# Mutating a minibinder against a fungal WH2 domain-containing protein

A phenylalanine sat on the target's first helix, at the edge of a hydrophobic patch flanked by lysines and arginines. The target was a WH2 domain-containing protein from Agaricomycetes, or possibly one domain of it, and the binder was a helical protein of 74 residues. All structures and binding outcomes here were computed, and none was measured.

Target sequence: MPSKLAFLQALIIELGLYTSMPSLPNSLRAAKAVLKSQVFLNVRDYLAVRQQGVDALREVMHPSRSALMREIRGGKKAPRKTVKDRGLDVLLVTCYR

Starting binder: MEELRRALRSSDYRRAKRLLLRIAAEDEERAYEAFNIIFYFMIEDEGDSEELTPAEQAFIQAFVSLLDEFSAQQ

Here is the predicted structure of the unmutated complex.
């Protein structure tokens, strides 16, 4: 398992946050500060769209922590349909192998 | 979920891993709730240590593995 810093750095890159920064943060404190101030994602949404790229992630991100907490507190999104019964609907092979 | 928050706050990563695996096995909706708790705990925790204890490493590995599993099923 990579270090905790490496994990947070990878997340900053995946979310496209580093393009608005002079450099990728090199400390755990700096990486946390970036994520804490800029990431307002329901993890459910993150997992649903992460493979579609940064533009999709930005579209599901809330504008603030308060907005995120309103969604989380105000009601959960409807459960997604179970994929187990729909294996064939997931065309097998769009993924990198 | 209170037990998961307590385990994280006290750095009891063996217990946190056990709770996470149990929650994920029981209920998909509770799993997503746990994922939000853990994700934001990792961003907001006060520790500055970059070194991972074996228990913390195992917990993070379990968390990442579950995220990947749930993502693949979407």
């Amino acid at each position: 398992m990579p270090s905790k810093l490496a994990f947070l750095q990878a997340l900053i890159i995946e979310l496209g946050l580093y393009t608005s920064m002079p450099s990728l943060p090199n400390s755990l404190r700096a990486a946390k500060a970036v994520l804490k101030s800029q990431v307002f994602l329901n993890v459910r949404d993150y997992l649903a769209v992460r493979q579609q790229g940064v533009d999709a992630l930005r579209e599901v991100m809330h504008p603030s922590r308060s907005a995120l907490m309103r969604e989380i507190r105000g009601g959960k999104k409807a459960p997604r349909k179970t994929v187990k019964d729909r294996g064939l609907d997931v065309l097998l092979v769009t993924c990198y192998r | 979920m209170e037990e998961l928050r307590r385990a994280l706050r006290s750095s009891d990563y063996r217990r946190a891993k056990r709770l996470l695996l149990r929650i994920a096995a029981e209920d998909e909706e509770r799993a997503y709730e746990a994922f939000n708790i853990i994700f934001y705990f990792m961003i907001e925790d006060e520790g500055d240590s970059e070194e991972l204890t074996p228990a913390e490493q195992a917990f993070i590995q379990a968390f990442v593995s579950l995220l990947d599993e749930f993502s693949a099923q979407q």

That phenylalanine was the target's F7. The binder's third helix lay across the patch beside it, an acidic loop reached toward the target's K4 and K32, and the fourth helix met the target's F7, L47 and R50. Each design was made from, and compared with, the best design so far.

## E29D/Q57K

Predicted binding under E29D/Q57K was preserved, and the starting design stayed. The shorter D29 still formed a salt bridge with the target's R44, suggesting that either acid could serve. Q57 had only grazed the target's M1, and K57 found no lasting partner.

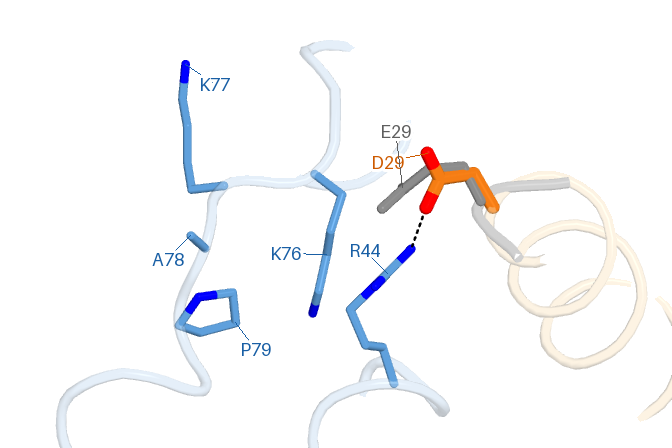
E29D near the target's R44 and K76 to P79, with the old side chain gray, the new one orange and target residues blue. Here and below, any dashes link polar atoms that lie close in one sampled model; the description keeps to bonds found in a majority of the models.

## Q61M/Q73Y

The Q61M/Q73Y variant brought no predicted gain or loss and was set aside. Both fourth-helix glutamines had lacked steady contacts, whereas M61 rested on the target's M1 and Y73 on its Q51. The binder's S71 also gained a hydrogen bond to the target's R50. These additions apparently counted for little.

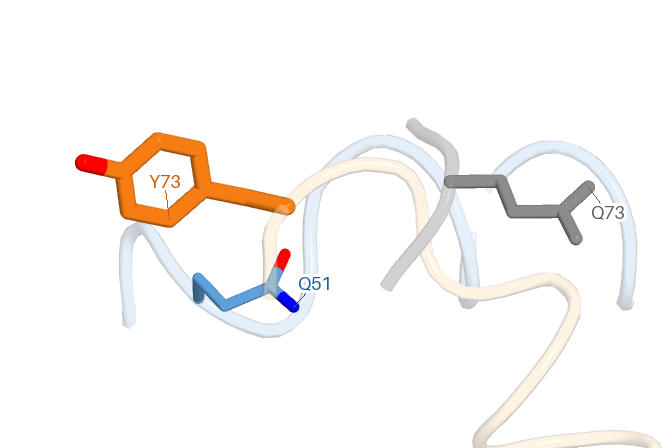
Q73Y beside the target's Q51, with the old binder laid onto the new pose.

## G47N/Q73M

The G47N/Q73M variant's modelled grip was tighter than before, and it became the best design so far. G47 had made no steady contact, but N47 formed a backbone hydrogen bond with the target's K32, and neighboring D48 settled against the target's R29. M73, like Q73, stayed clear. Replacing a flexible glycine may have steadied the loop, though neither mutation was tested alone.

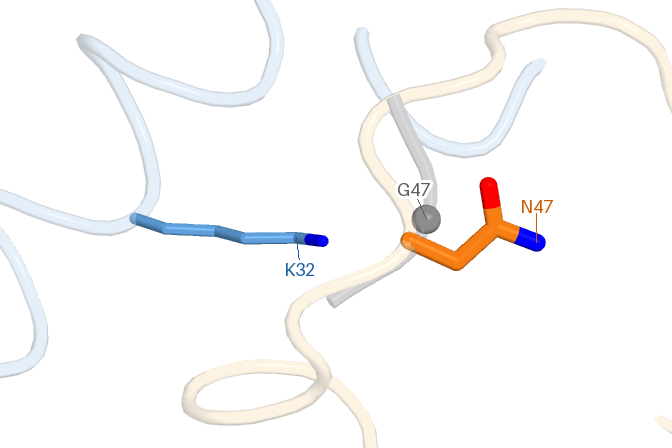
G47N beside the target's K32.

## A58E/V64I

The complex bearing A58E/V64I was predicted to be about as tight as before, so neither mutation was kept. I64 lay against the target's F7 just as V64 had, with no evident benefit from its extra carbon. Position 58 remained out of contact.

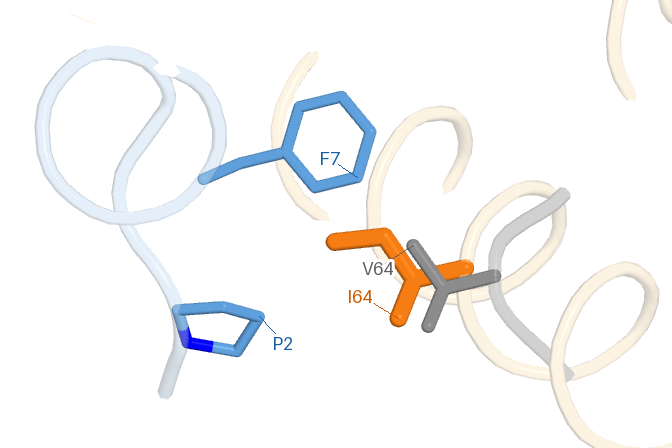
V64I beside the target's P2 and F7.

## P54E/A58E

Following P54E/A58E, the target was expected to be bound about equally well, and the pair was left behind. Neither fourth-helix position held a target contact before or after, so the added charges had no partner.

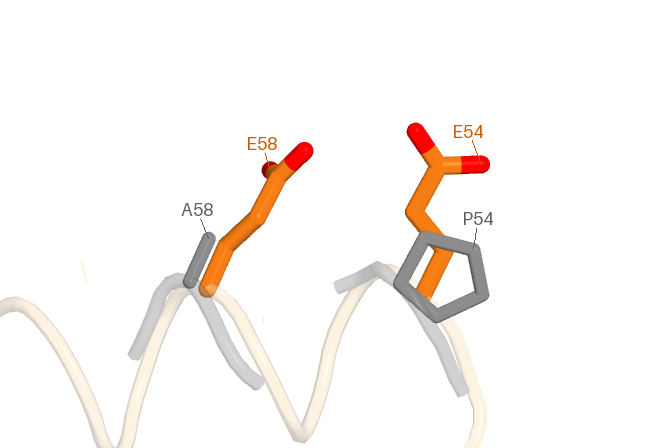
P54E/A58E, with no target residue close enough to draw.

## D45I/E46N/D48K/Q74L

D45I/E46N/D48K/Q74L was strongly unfavorable for predicted binding and was rejected. The model could not place this binder reliably, so only the old contacts offered clues. D45 had formed a salt bridge with the target's K4, D48 had paired with its R29 and K32, and E46 had brushed K32. Q74 had rested on the target's L47 and A48. Removing acids and adding a lysine beside a basic surface was the likeliest cause.

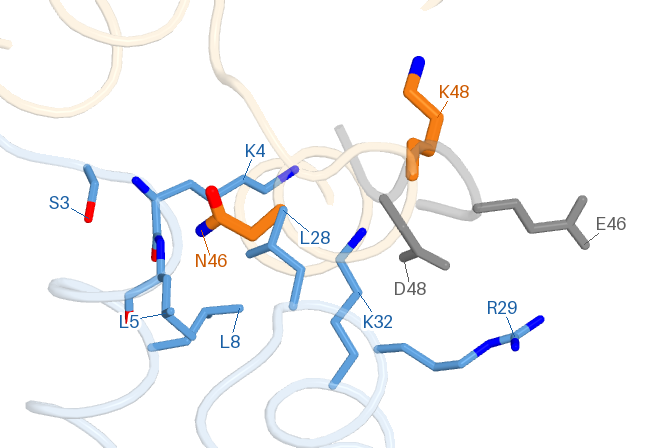
E46N/D48K near the target's K4, L28, R29 and K32, with the variant laid onto the earlier pose.

## S11A/S49N

Computed binding under S11A/S49N was essentially unchanged, and the design was not kept. Position 11 stayed away from the target, and N49 skimmed the target's L28 as S49 had. The binder's L67 picked up a contact with the target's F7, to no clear effect.

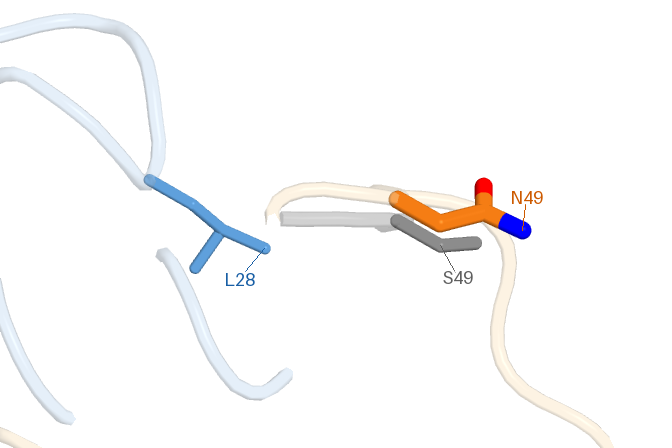
S49N beside the target's L28.

## F39D/D48S/S49A/E56W

The F39D/D48S/S49A/E56W variant was predicted to bind far worse and was dropped. F39 had covered the target's L11, V39 and V43, while D39 reached only V43, bringing a charge to a greasy surface. S48 gave up the salt bridges to the target's R29 and K32, and the binder's Y40 lost its contacts. A49 touched the target only lightly. W56 gained packing against the target's K4 and a hydrogen bond to its P2 backbone, apparently too little to compensate.

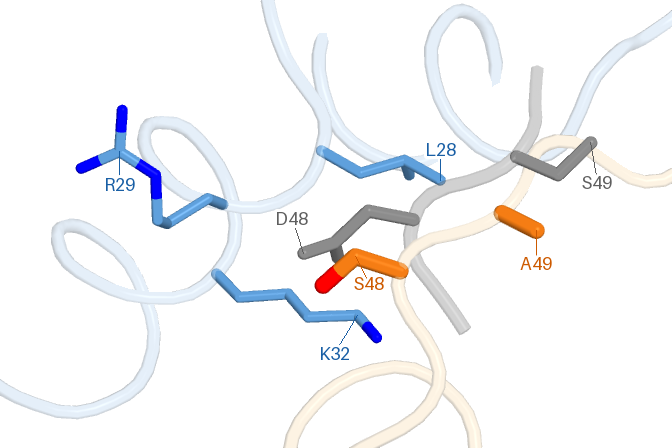
D48S/S49A near the target's L28, R29 and K32, with the old binder laid onto the new pose.

## L52A/F70E

The L52A/F70E variant's predicted grip was far tighter, making it the best design so far. A52 gave up the contact L52 had with the target's S3. E70 leaned on the target's L47, which F70 had hardly reached. The binder's F63 and L67 gained contacts with the target's F7, and S71 formed a backbone hydrogen bond with its Q51, although F39 lost touch with its V39. Shedding two bulky side chains may have let the fourth helix seat better, but their separate effects were unknown.

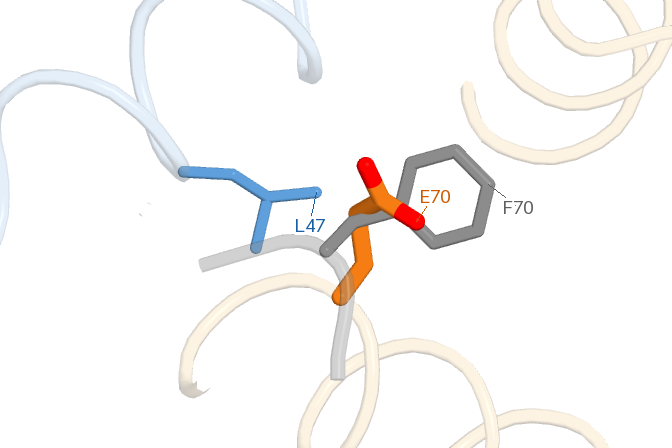
F70E beside the target's L47.

## E50M/L67Y

The complex bearing E50M/L67Y was likely much looser, according to the model, and was discarded. M50 touched the target's L5 and L28 but lost E50's hydrogen bond to the L28 backbone. L67 had fitted against the target's F7 and L47, whereas Y67 left F7 and hydrogen-bonded to its E14 and R50. The whole binder shifted, and D45 lost its salt bridges. Tyrosine may have been too large for the original fit.

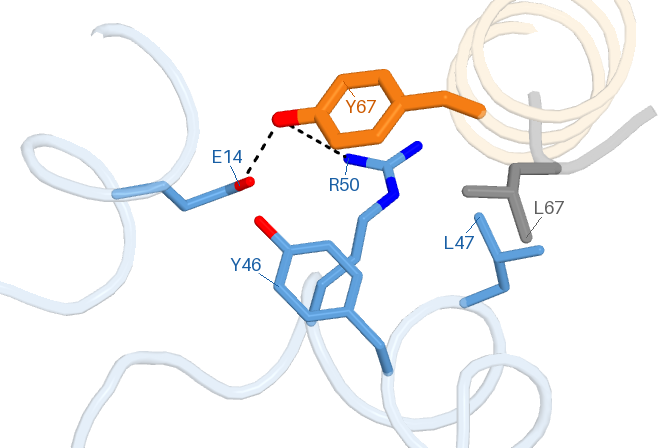
L67Y among the target's E14, Y46, L47 and R50, with the old binder laid onto the new pose.

## K17R/S49N/A58E/Q61S

Following K17R/S49N/A58E/Q61S, the target was predicted to be bound better, and this became the best design so far. Positions 17 and 58 stayed out of contact, N49 still skimmed the target's L28, and S61 touched its M1 as Q61 had. The contacts did not explain the gain. S49N and A58E had each appeared earlier in designs that changed little.

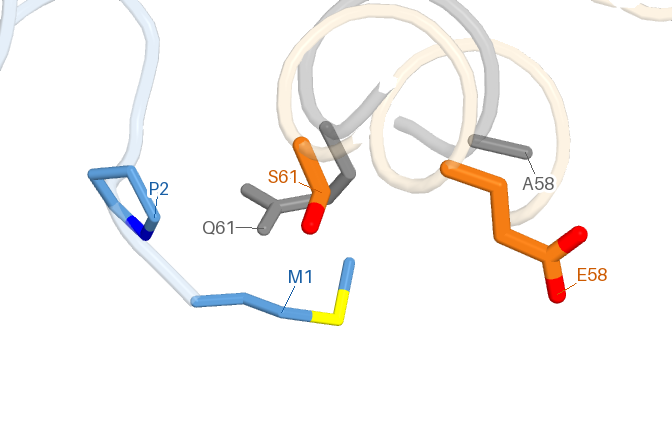
Q61S/A58E near the target's M1 and P2.

## N36L/F39R/L67V/A72E

N36L/F39R/L67V/A72E was strongly unfavorable for modelled binding and was rejected. No trustworthy complex emerged. N36 had hydrogen-bonded to the target's N42 and V43 backbone, which a leucine side chain cannot do. F39R put a charge where the ring had met the target's F7, L11 and V43, and L67V shortened another partner of F7. A72 had only grazed the target's Q51. Any of the first three mutations could have been costly.

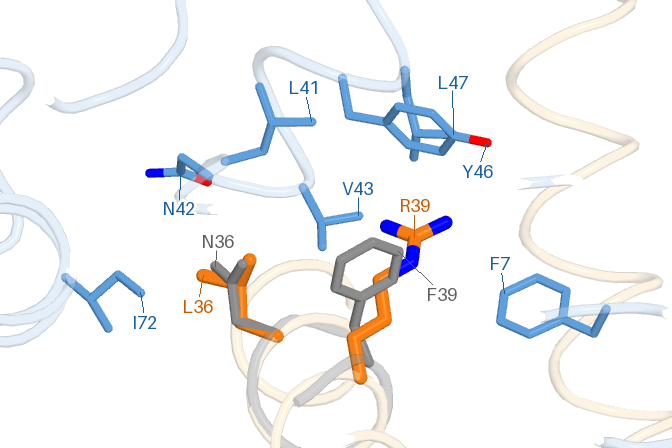
N36L/F39R near the target's F7, N42, V43 and I72, with the variant laid onto the earlier pose.

## Y32D/E50S

Predicted binding under Y32D/E50S was severely impaired, and the design was dropped. Y32 had lain across the target's R44 and L47. D32 formed salt bridges with the target's R44 and R80 but left L47, while the binder's E29 lost its own bridge to R44. S50 lacked E50's hydrogen bond to the target's L28 backbone. The new charge pairs apparently could not replace what was lost.

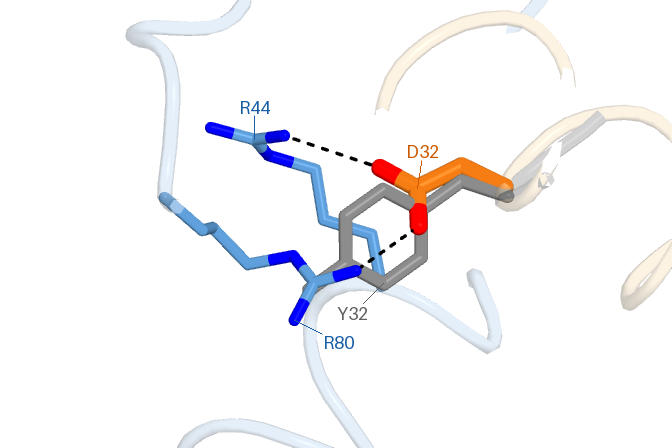
Y32D beside the target's R44 and R80, with the old binder laid onto the new pose.

## F39Q/S61A/F63M/E70G

The F39Q/S61A/F63M/E70G variant was expected to bind far worse and was discarded. Its placement was too uncertain to read contacts from. F39 and F63 had both pressed on the target's F7, S61 on its M1 and E70 on its L47. Losing the aromatic rings probably hurt, and glycine may have weakened the fourth helix.

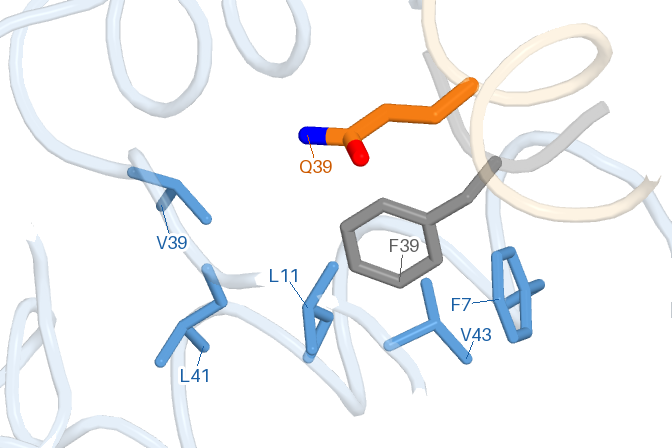
F39Q near the target's F7, L11, V39, L41 and V43, with the variant laid onto the earlier pose.

## F35L/A52V/P54E/V64I

The F35L/A52V/P54E/V64I variant's computed grip was looser, so it was not kept. F35 had spanned the target's V43 and L47, but the smaller L35 reached only V43. V52 and E54 made no steady contact, and I64 kept V64's contacts with the target's P2 and F7. Since P54E and V64I had been tolerated earlier, F35L was the leading suspect.

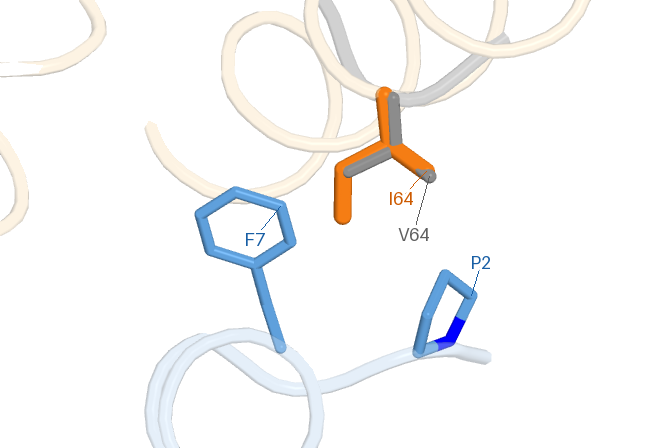
V64I against the target's P2 and F7.

## S71R/A72R

The complex bearing S71R/A72R was predicted to be much looser and was rejected. S71's backbone hydrogen bond with the target's Q51 disappeared, and R71 lay against the target's R50, where the positive charges probably repelled. R72 found no partner, whereas A72 had brushed Q51.

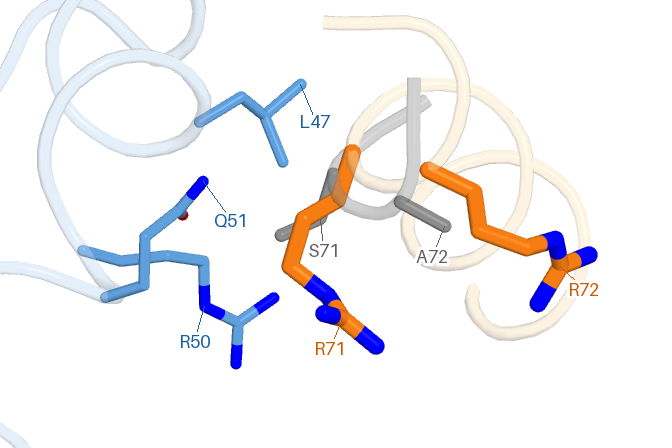
S71R/A72R near the target's L47, R50 and Q51.

## A25E/D48L/N49S/M73Q

Following A25E/D48L/N49S/M73Q, the target was expected to be bound less well, and the design was dropped. L48 nestled against the target's L28, R29 and K32 but could not keep D48's salt bridge to K32. The binder's N47 also lost its backbone hydrogen bond there. Positions 25 and 73 stayed out of contact, and position 49 still skimmed L28. Charge seemed more useful than hydrophobic bulk at position 48.

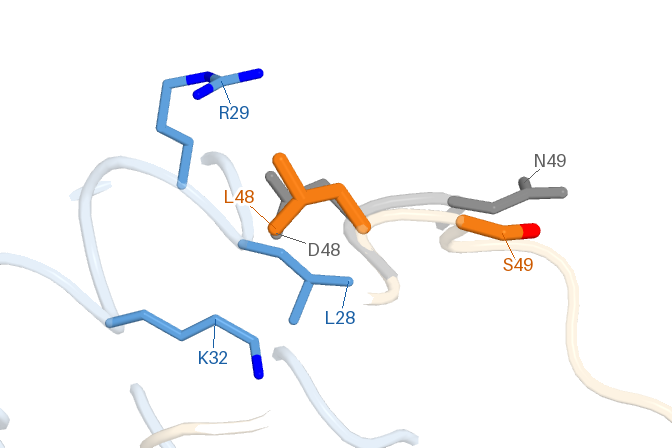
D48L/N49S near the target's L28, R29 and K32.

## N36D/D45S

N36D/D45S was strongly unfavorable for predicted binding and was discarded. D36 kept a hydrogen bond to the target's V43 backbone but lost the one to its N42, along with the contact with its I72. S45 kept a backbone hydrogen bond with the target's K32 but lost the salt bridges to K4 and K32. The binder's E56 paired with K4 instead, while F39 slipped off the target's F7. Either mutation could have driven the loss.

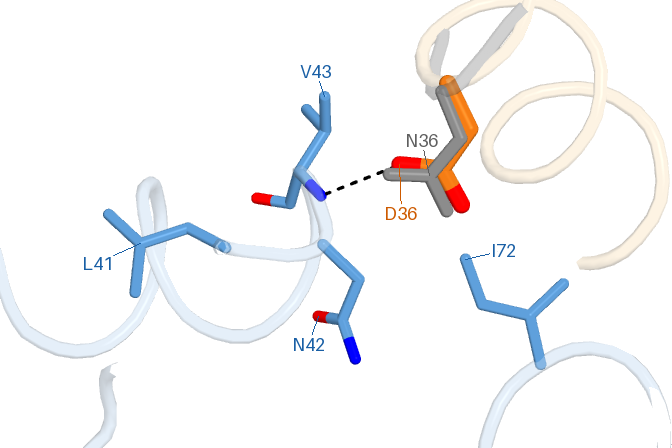
N36D among the target's L41, N42, V43 and I72.

## Q57L/E58A

Modelled binding under Q57L/E58A was greatly impaired, and the design was rejected. L57 pressed on the target's M1, which Q57 had only brushed, and A58 grazed its L91 and C95, whereas E58 had been out of contact. The binder moved, separating its F35 from the target's L47, F39 from V43, and D45 from K4. The old contacts did not explain this shift, especially as earlier designs had tolerated A58.

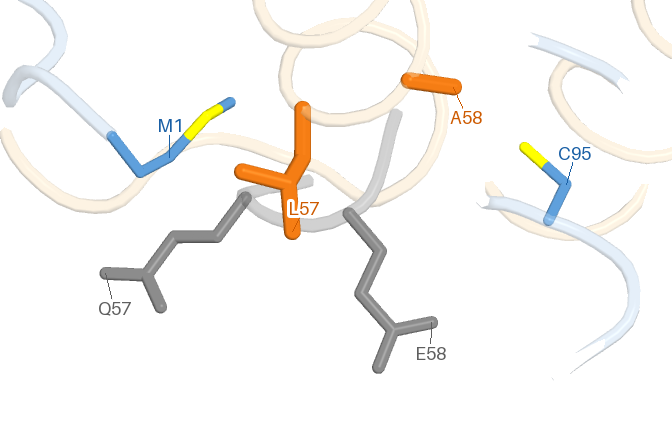
Q57L/E58A with the target's M1 and C95, and the old binder laid onto the new pose.

## What the predictions favored

The best design overall carried K17R/G47N/S49N/L52A/A58E/Q61S/F70E/Q73M. It was predicted to bind far better than the starting design, with a confidently modelled interface.

Final binder: MEELRRALRSSDYRRARRLLLRIAAEDEERAYEAFNIIFYFMIEDENDNEEATPAEQEFISAFVSLLDEESAMQ

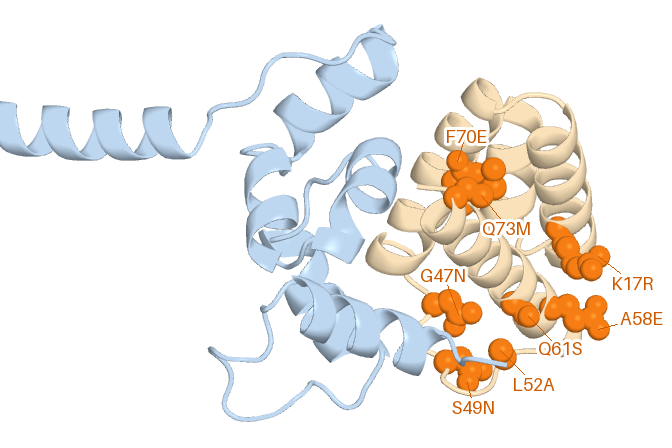
The final complex, with the target pale blue, the binder pale orange and side chains changed from the start as orange spheres.

Because the mutations came in groups, preferences at single positions remained inferences. The predictions favored aromatic side chains at the binder's Y32, F35 and F39, covering the target's F7, L11, V43 and L47. The binder's M42, F63, V64 and L67 completed the hydrophobic packing around F7, with isoleucine also tolerated at 64. Beside this patch, the binder's N36 supplied a neutral amide for hydrogen bonding to the target's N42 and V43 backbone.

Around the rim, the predictions favored acids on the binder: glutamate or aspartate at 29 for the target's R44, D45 and D48 for its K4 and K32, and E50 for its L28 backbone. The binder's N47, A52 and E70 each arrived with a predicted gain.

The changes to avoid were polar or charged residues at binder position 39, smaller side chains at 32 or 35, tyrosine at 67, loss of the loop's acids, and positive charges facing the target's R29, K32 or R50.